Researcher: Thioredoxin carries an exposed tryptophan right beside its two active-site cysteines, and an 80-residue minibinder is modelled against that surface.

The target is: MSATPQVSDASFKEDVLDSELPVLVDFWAPWCGPCRMVAPVVDEISQQYEGKVKVVKLNTDENPNTASQYGIRSIPTLMIFKGGQRVDMVVGAVPKTTLASTLEKYL

The starting binder is: LEEKLKRVLDFVYELYERFGEEPSFEVNYGKDAFGEEVAQILIKAKHAEEFRKAIKKRFDVDVFAFVMDGEGYVIVDVTD

Predicted complex (target, then binder):
């Protein structure tokens, strides 16, 4: 497993919605080529924003309830939660600088 | 899904020819969060934004362009 912890349908409220930090959620699936491209970017962001942003992954094949609740049609999708609310998202793979710039808006 | 995927891929080949690029793409099959079949095309292209615009204009599909490590890419999610 990568350094980025996984969350599930069962744990999403506690791990994401109840978090005191902004949370970056990486919605992915094993079949998704671009998801593999973005994984190291997400890992780097997790290290860069340690203590400022909580970074987690959600496997949409295994956790369809949460994925459908937030309307995930395309993956990868990187979604930002703050105060129990979705505040932003990026659909598709993006470089680290784009993801960091997006996160900075919610710090 | 198969017929729509073929039409989209035929157009992608046309775009590669139009922009003088060698074809470089992969197709992966999966399901979205709603259980619907998806064929995801990952297109590598120097003219990625032009590919994205042309594909979006021609087809009712979700399509996204991005740059990673100096290379252009387009993701196309084909569903019925």
């Amino acid at each position: 497993m990568s350094a980025t912890p996984q969350v599930s349908d069962a744990s999403f409220k506690e791990d994401v919605l109840d978090s005191e930090l902004p949370v970056l959620v990486d919605f992915w699936a094993p079949w998704c080529g671009p998801c593999r491209m973005v994984a190291p970017v997400v890992d780097e962001i997790s290290q860069q924003y340690e203590g400022k942003v909580k970074v987690v992954k959600l496997n949409t094949d295994e956790n369809p309830n949460t994925a459908s609740q937030y309307g995930i049609r395309s993956i990868p999708t990187l979604m930002i939660f703050k105060g129990g609310q979705r505040v932003d998202m990026v659909v598709g793979a993006v470089p680290k600088t784009t993801l960091a710039s997006t996160l900075e808006k919610y710090l | 899904l198969e017929e729509k995927l073929k039409r989209v891929l035929d157009f992608v080949y046309e775009l590669y020819e139009r922009f003088g690029e060698e074809p470089s793409f992969e197709v992966n099959y999966g399901k979205d969060a709603f259980g619907e079949e998806v064929a995801q095309i990952l297109i590598k292209a120097k003219h990625a934004e032009e590919f994205r615009k042309a594909i979006k204009k021609r087809f009712d599909v979700d399509v996204f362009a991005f740059v990673m490590d100096g290379e252009g890419y387009v993701i196309v999610d084909v569903t019925d």

How do they meet?

Modeller: Every structure and every change in binding here comes from a computational prediction, not a measurement. The binder's strands cover target Trp31, Pro34, Met37, Val91 and Ala93, while a loop rests on target Ala67 and Ser68. Binder Asp32 forms a salt bridge with target Arg73, and binder Asp77 hydrogen-bonds to target Ser74.

Researcher: In the binder, Asn28 grazes target Trp31 and Gly33, Leu42 rests on target Pro34, and Phe66 covers target Met37 and Ala93. What does Asn28→Lys + Leu42→Val + Phe66→Ile do?

Modeller: That design is expected to be a much weaker binder, with no reliable placement on the target. Shrinking two hydrophobic side chains may leave gaps, though the lysine could also contribute.

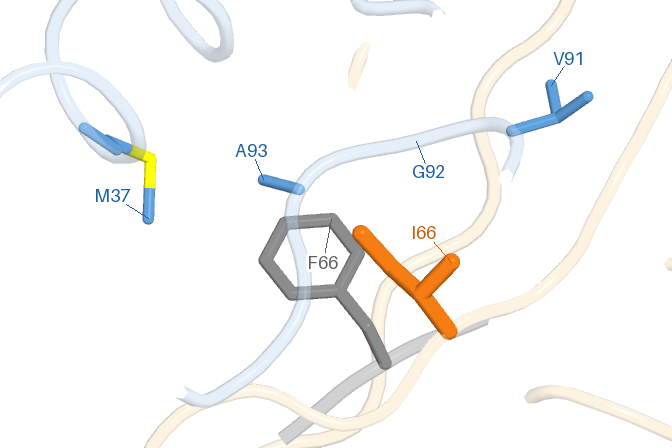
Phe66→Ile near target Met37 and Ala93, with the old side chain gray, the new one orange and target residues blue. These views use one predicted model apiece and draw its polar contacts as dashes; the text counts only contacts that most of the models share.

Researcher: And Val67→Glu alone, where the valine just brushes target Pro95?

Modeller: Predicted binding is essentially unchanged, so the starting design remains the current lead. Glutamate brushes the same proline, and the position is probably too peripheral to matter much.

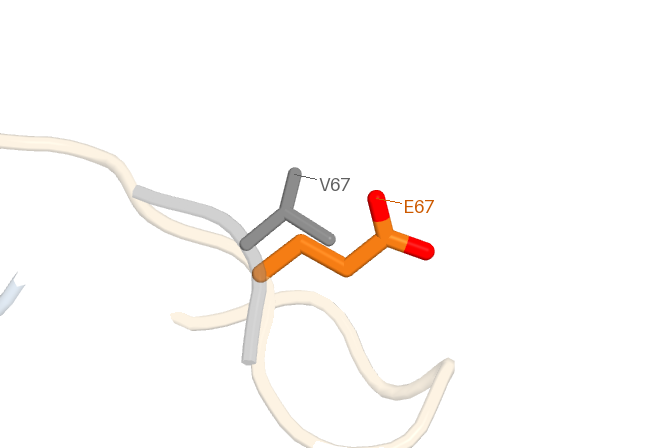
Val67→Glu, with no target residue near enough to draw.

Researcher: Binder Phe64 lies against target Ser74 and Val91. What about Phe64→Arg?

Modeller: This is expected to be a stronger binder and becomes the current lead. Arginine keeps the contact with target Val91 and hydrogen-bonds to target Ser74, while binder Glu26 gains a salt bridge with target Arg36. A long chain with a charged tip plausibly suits this partly polar patch better than a ring.

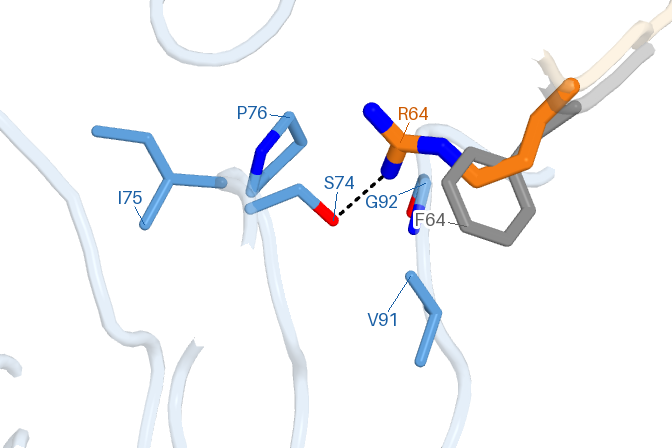
Phe64→Arg beside target Ser74 and Val91.

Researcher: With Arg64 in place, take Asn28→Trp + Gly30→Leu + Gln40→Met. Asn28 contacts target Trp31, and Gly30 grazes it. Gln40 touches target Trp31 and Pro34 and hydrogen-bonds to the backbone of target Ile75.

Modeller: A far weaker binder is expected, and its position is uncertain. Methionine cannot replace glutamine's hydrogen bond, and the two bulky additions may crowd the target tryptophan.

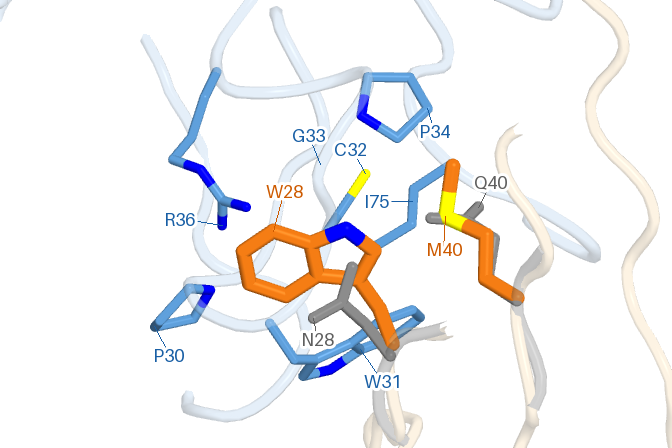
Gln40→Met and Asn28→Trp laid onto the earlier pose, near target Trp31, Pro34 and Ile75.

Researcher: How about Phe34→Asn + Arg64→Ser + Tyr73→Gln? Phe34 sits on target Ser68, Arg64 spans target Ser74 and Val91, and Tyr73 meets target Met37.

Modeller: It is expected to bind much more weakly, without a dependable pose. Three large side chains become smaller polar ones, which probably removes too much packing surface.

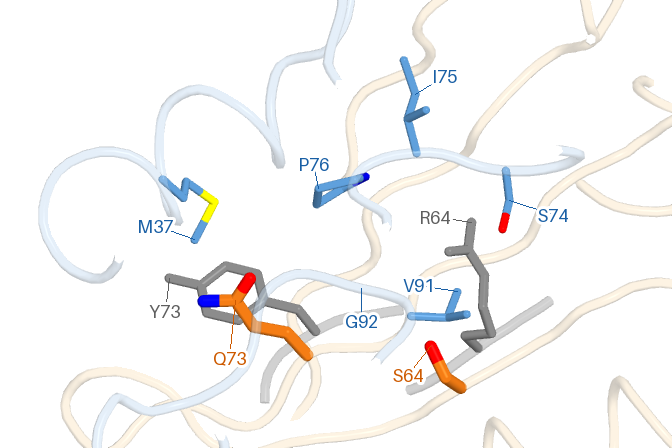
Arg64→Ser and Tyr73→Gln with target Met37, Ser74 and Val91.

Researcher: Consider Lys31→Ile + Met68→Gln + Asp77→Thr. Met68 lies against target Met37 and Val41. In the current lead, Lys31 only skims target Trp31 and Asp61, and Asp77 skims target Arg73, Ser74 and Ile75.

Modeller: The prediction is a much weaker binder that cannot be placed with confidence. A polar amide may suit the greasy patch at target Met37 poorly, but the swaps cannot be separated.

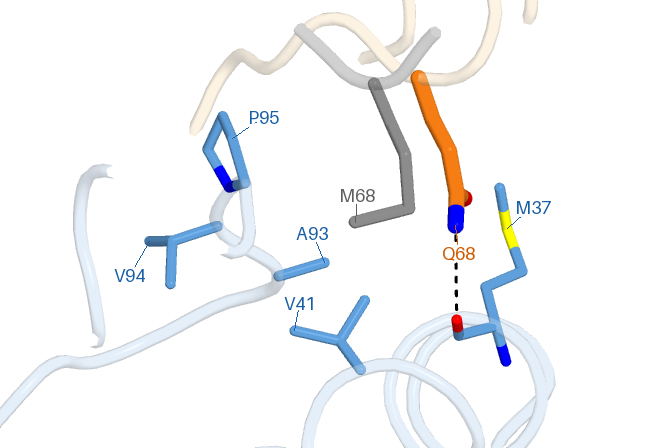
Met68→Gln near target Met37 and Val41.

Researcher: What of Arg64→Lys + Tyr73→His + Ile75→Met? Arg64 contacts target Ser74 and Val91, Tyr73 target Met37, and the binder's own Ile75 target Pro34.

Modeller: It is expected to bind about as well, and the current lead stays. The replacements keep the packing on target Val91, Met37 and Pro34, and binder Leu42 adds target Gly33. Binder positions 62 and 64 both lose hydrogen bonds to target Ser74, suggesting those bonds are dispensable.

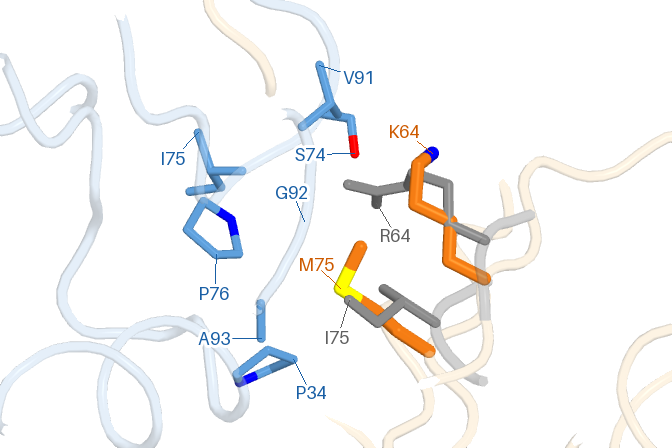
Ile75→Met and Arg64→Lys with target Pro34, Ser74 and Val91.

Researcher: Binder Asn28 touches target Trp31, Arg64 target Ser74 and Val91, and Phe66 target Met37 and Ala93. What follows from Asn28→Asp + Arg64→Glu + Phe66→Met?

Modeller: Expected binding falls sharply, and no trustworthy arrangement emerges. Two new carboxylates may be costly to bury against largely nonpolar surfaces, and losing the ring could add to that.

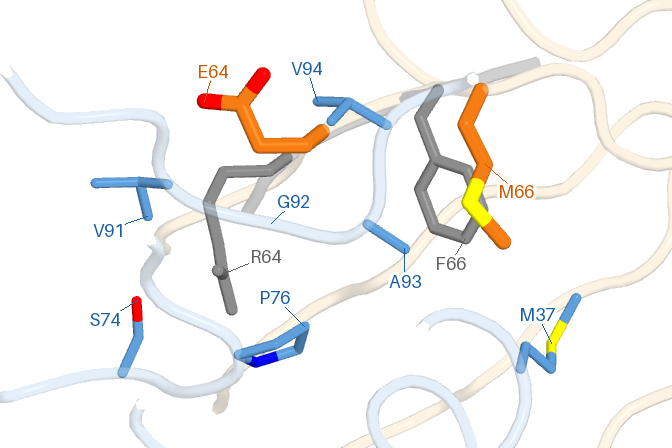
Phe66→Met and Arg64→Glu near target Met37, Ser74, Val91 and Ala93.

Researcher: What about Asp77→Phe alone? The aspartate lightly touches target Arg73, Ser74 and Ile75.

Modeller: This is expected to be a far weaker binder. Yet the ring packs against target Ser74 and Ile75, while binder Ala33 reaches target Ile72 and binder Val38 reaches target Trp31. Those added contacts don't explain the drop. Perhaps a negative charge near target Arg73 matters more than extra packing.

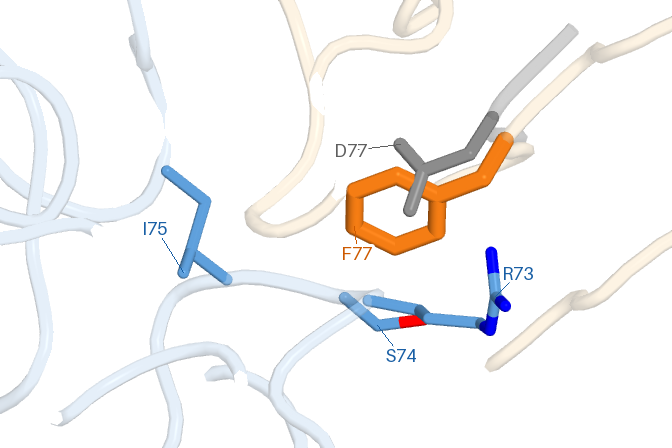
Asp77→Phe beside target Arg73, Ser74 and Ile75.

Researcher: Take Leu42→Lys + Phe66→Trp + Ile75→Tyr. Leu42 covers target Pro34 and Met37, Phe66 target Met37 and Ala93, and binder Ile75 target Pro34.

Modeller: A much weaker binder is expected, with no settled pose. Larger rings may overfill the centre of the interface, where lysine would also bury a charge.

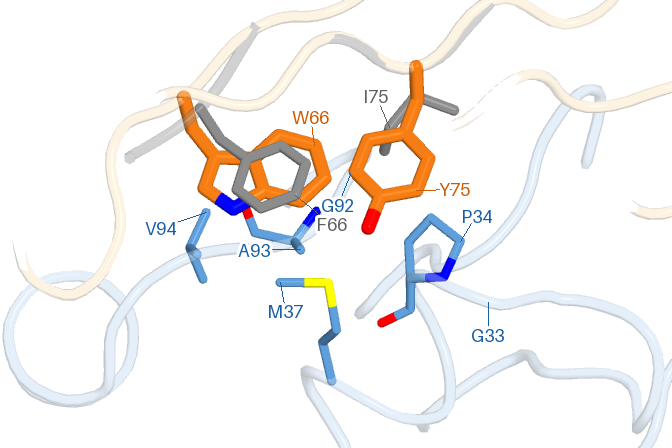
Phe66→Trp and Ile75→Tyr laid onto the earlier pose, near target Pro34, Met37 and Ala93.

Researcher: And Glu26→Asp + Lys31→Gln + Phe34→Leu? Glu26 pairs with target Arg36, Lys31 grazes target Trp31 and Asp61, and Phe34 rests on target Ser68.

Modeller: That design is expected to be a weaker binder. Gln31 keeps the light contacts, but Asp26 and Leu34 have no steady partner. Both shorter side chains probably fall short of the target.

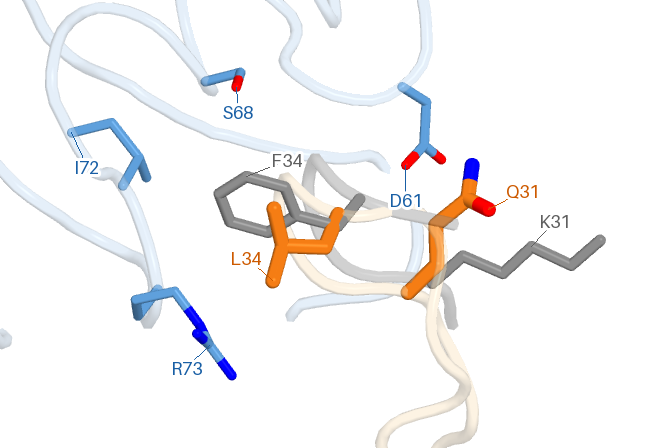
Phe34→Leu and Lys31→Gln with target Asp61, Ser68 and Arg73.

Researcher: How does Glu26→Phe + Asp62→Glu + Arg64→Phe fare? Glu26 has that salt bridge, Asp62 and Arg64 hydrogen-bond to target Ser74, and Arg64 also touches target Val91.

Modeller: Binding is predicted to be much weaker. The salt bridge disappears, Glu62 merely grazes target Ser74, and Phe64 keeps only target Val91. Binder Leu42 also leaves target Met37. Undoing the helpful arginine swap likely accounts for part of the loss.

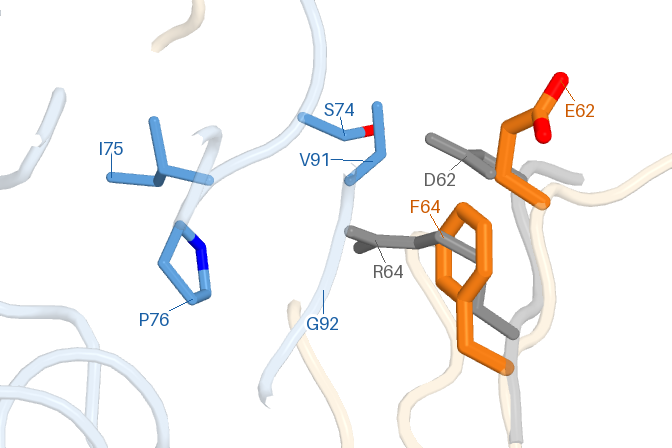
Arg64→Phe and Asp62→Glu near target Ser74 and Val91.

Researcher: Binder Gly30 skims target Trp31, Phe34 meets target Ser68, and Arg64 reaches target Ser74 and Val91. What about Gly30→Gln + Phe34→Met + Arg64→Ala?

Modeller: It is expected to be a far weaker binder, and its placement is unresolved. Alanine is probably too short to cover target Val91, though either other swap could hurt too.

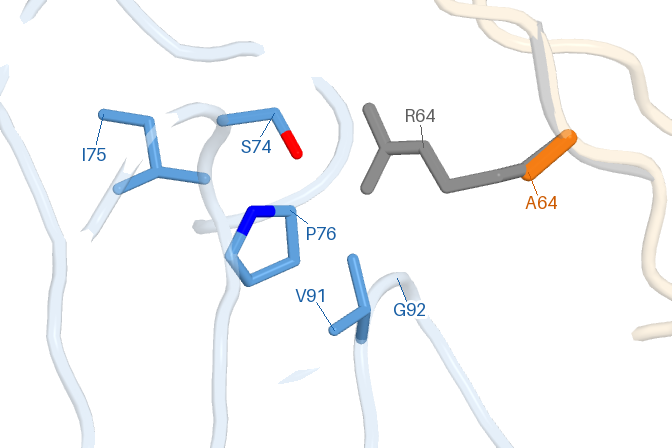
Arg64→Ala laid onto the earlier pose, beside target Ser74 and Val91.

Researcher: Consider Leu42→Val + Phe66→Lys + Asp77→Pro. Leu42 and Phe66 together cover target Pro34, Met37 and Ala93, while Asp77 brushes the target loop around Ser74.

Modeller: Much weaker binding is expected, with no credible pose. Lysine brings charge to a hydrophobic patch, and proline may disrupt the binder's strand because it lacks a backbone amide hydrogen.

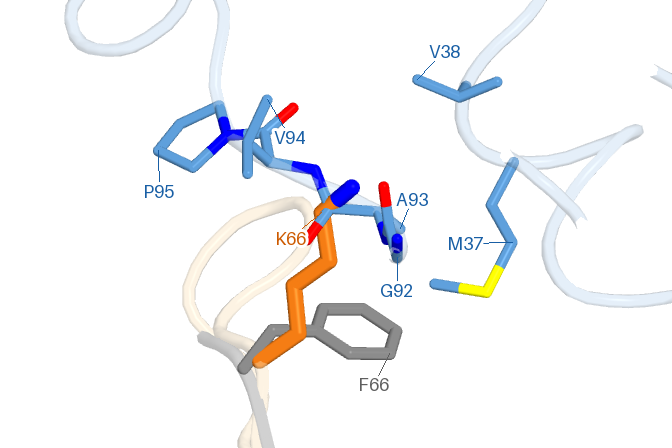
Phe66→Lys laid onto the earlier pose, near target Met37 and Ala93.

Researcher: What happens with Phe25→Tyr + Val67→Glu + Thr79→Arg? Phe25 and Thr79 have no lasting target contact, and Val67 grazes target Pro95.

Modeller: A stronger binder is expected, so all three swaps enter the current lead. Arg79 lies against target Arg73 and hydrogen-bonds to its backbone despite their like charges, and binder Val38 gains target Trp31. Tyr25 makes no steady contact, and Glu67 still only grazes the proline. Since Val67→Glu alone changes little, the arginine is a plausible contributor, but nothing isolates it.

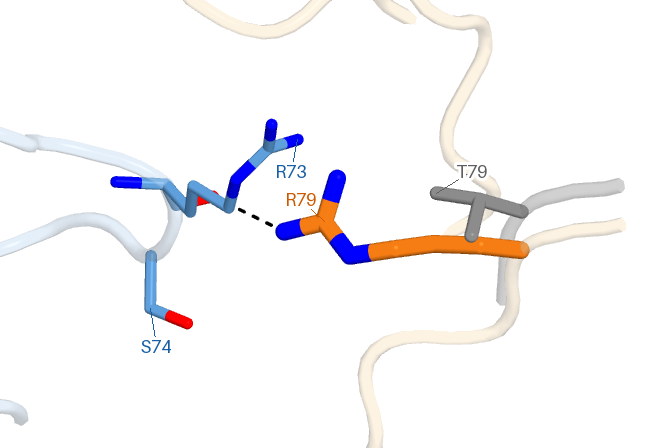
Thr79→Arg beside target Arg73 and Ser74.

Researcher: From there, take Lys31→Arg + Ile75→Gln + Arg79→Val. Lys31 skims target Trp31 and Asp61, binder Ile75 sits on target Pro34, and Arg79 holds target Arg73.

Modeller: This is expected to be a stronger binder and becomes the current lead. Gln75 stays on target Pro34 and adds a hydrogen bond to the backbone of target Ile75. Arg31 keeps the light contacts, while Val79 has no steady partner. Binder Asn28 gains a bond to the backbone of target Trp31, and binder Gln40 gains one to the backbone of target Gly33, plus contact with target Cys32. Binder Val38 leaves target Trp31, and binder Asp62 loses its bond to target Ser74. The new backbone bonds may outweigh these losses, and separating the like charges could also help.

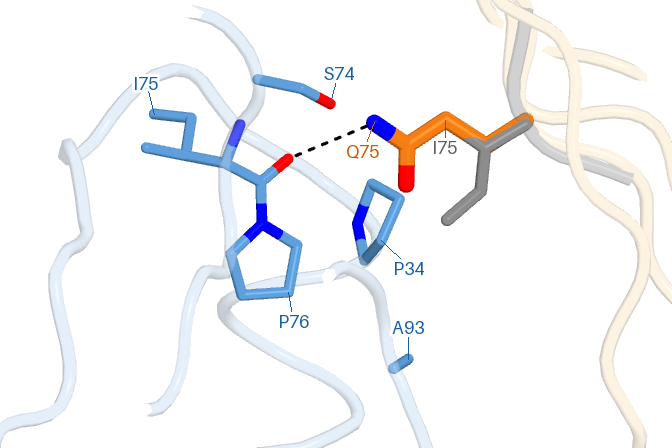
Binder Ile75→Gln with target Pro34 and Ile75.

Researcher: And Arg31→Leu + Ala33→Glu + Asp77→Glu? Arg31 grazes target Trp31 and Asp61, Ala33 rests on target Ala67 and Ser68, and Asp77 now hydrogen-bonds to target Ser74.

Modeller: The expectation is a far weaker binder with no reliable pose, so the current lead stays. Glutamate may not fit where alanine meets the target helix, and a longer acid at binder position 77 could misplace its hydrogen bond.

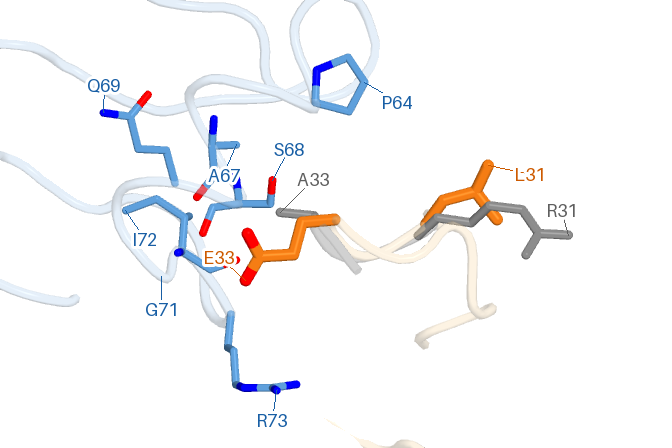
Ala33→Glu and Arg31→Leu laid onto the earlier pose, near target Ala67 and Ser68.

Researcher: Which design comes out best overall?

Modeller: The one carrying Phe25→Tyr + Lys31→Arg + Phe64→Arg + Val67→Glu + Ile75→Gln + Thr79→Val. It is expected to be a much stronger binder than the start, and its interface is predicted with confidence.

Its sequence is: LEEKLKRVLDFVYELYERFGEEPSYEVNYGRDAFGEEVAQILIKAKHAEEFRKAIKKRFDVDVRAFEMDGEGYVQVDVVD

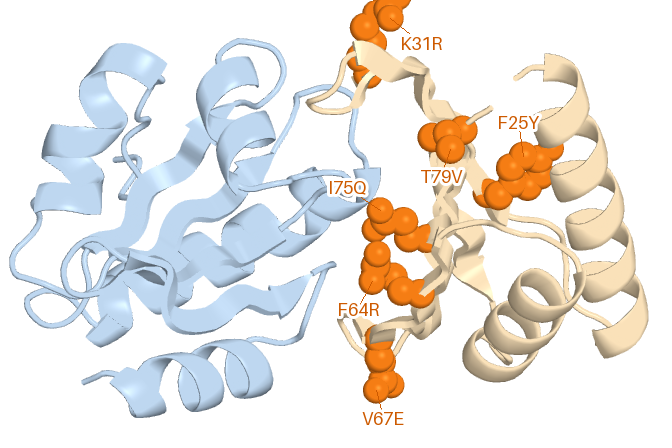
The whole final complex, with the target pale blue, the binder pale orange and side chains that differ from the start as orange spheres.

Researcher: So what does this target want from a binder?

Modeller: The predictions favor a hydrophobic centre, with binder Leu42, Phe66, Met68 and Tyr73 around target Met37 and the nearby Pro34 and Ala93. Beside it, they favor amides that both pack and hydrogen-bond to the target's backbone: binder Asn28 at target Trp31, and binder Gln40 and Gln75 at target Ile75.

At the rim, they favor binder Glu26 and Asp32 opposite target Arg36 and Arg73, binder Asp77 by target Ser74, and a small Ala33 and aromatic Phe34 against target Ser68. Binder position 64 suits a long, positive side chain over target Val91.

They disfavor charging, shrinking or overfilling the centre, shortening the rim's contacts, and putting phenylalanine at binder position 77, however much surface it adds. The preferences at binder positions 64 and 77 have support from single swaps, while the rest are inferred from combined swaps and modelled contacts.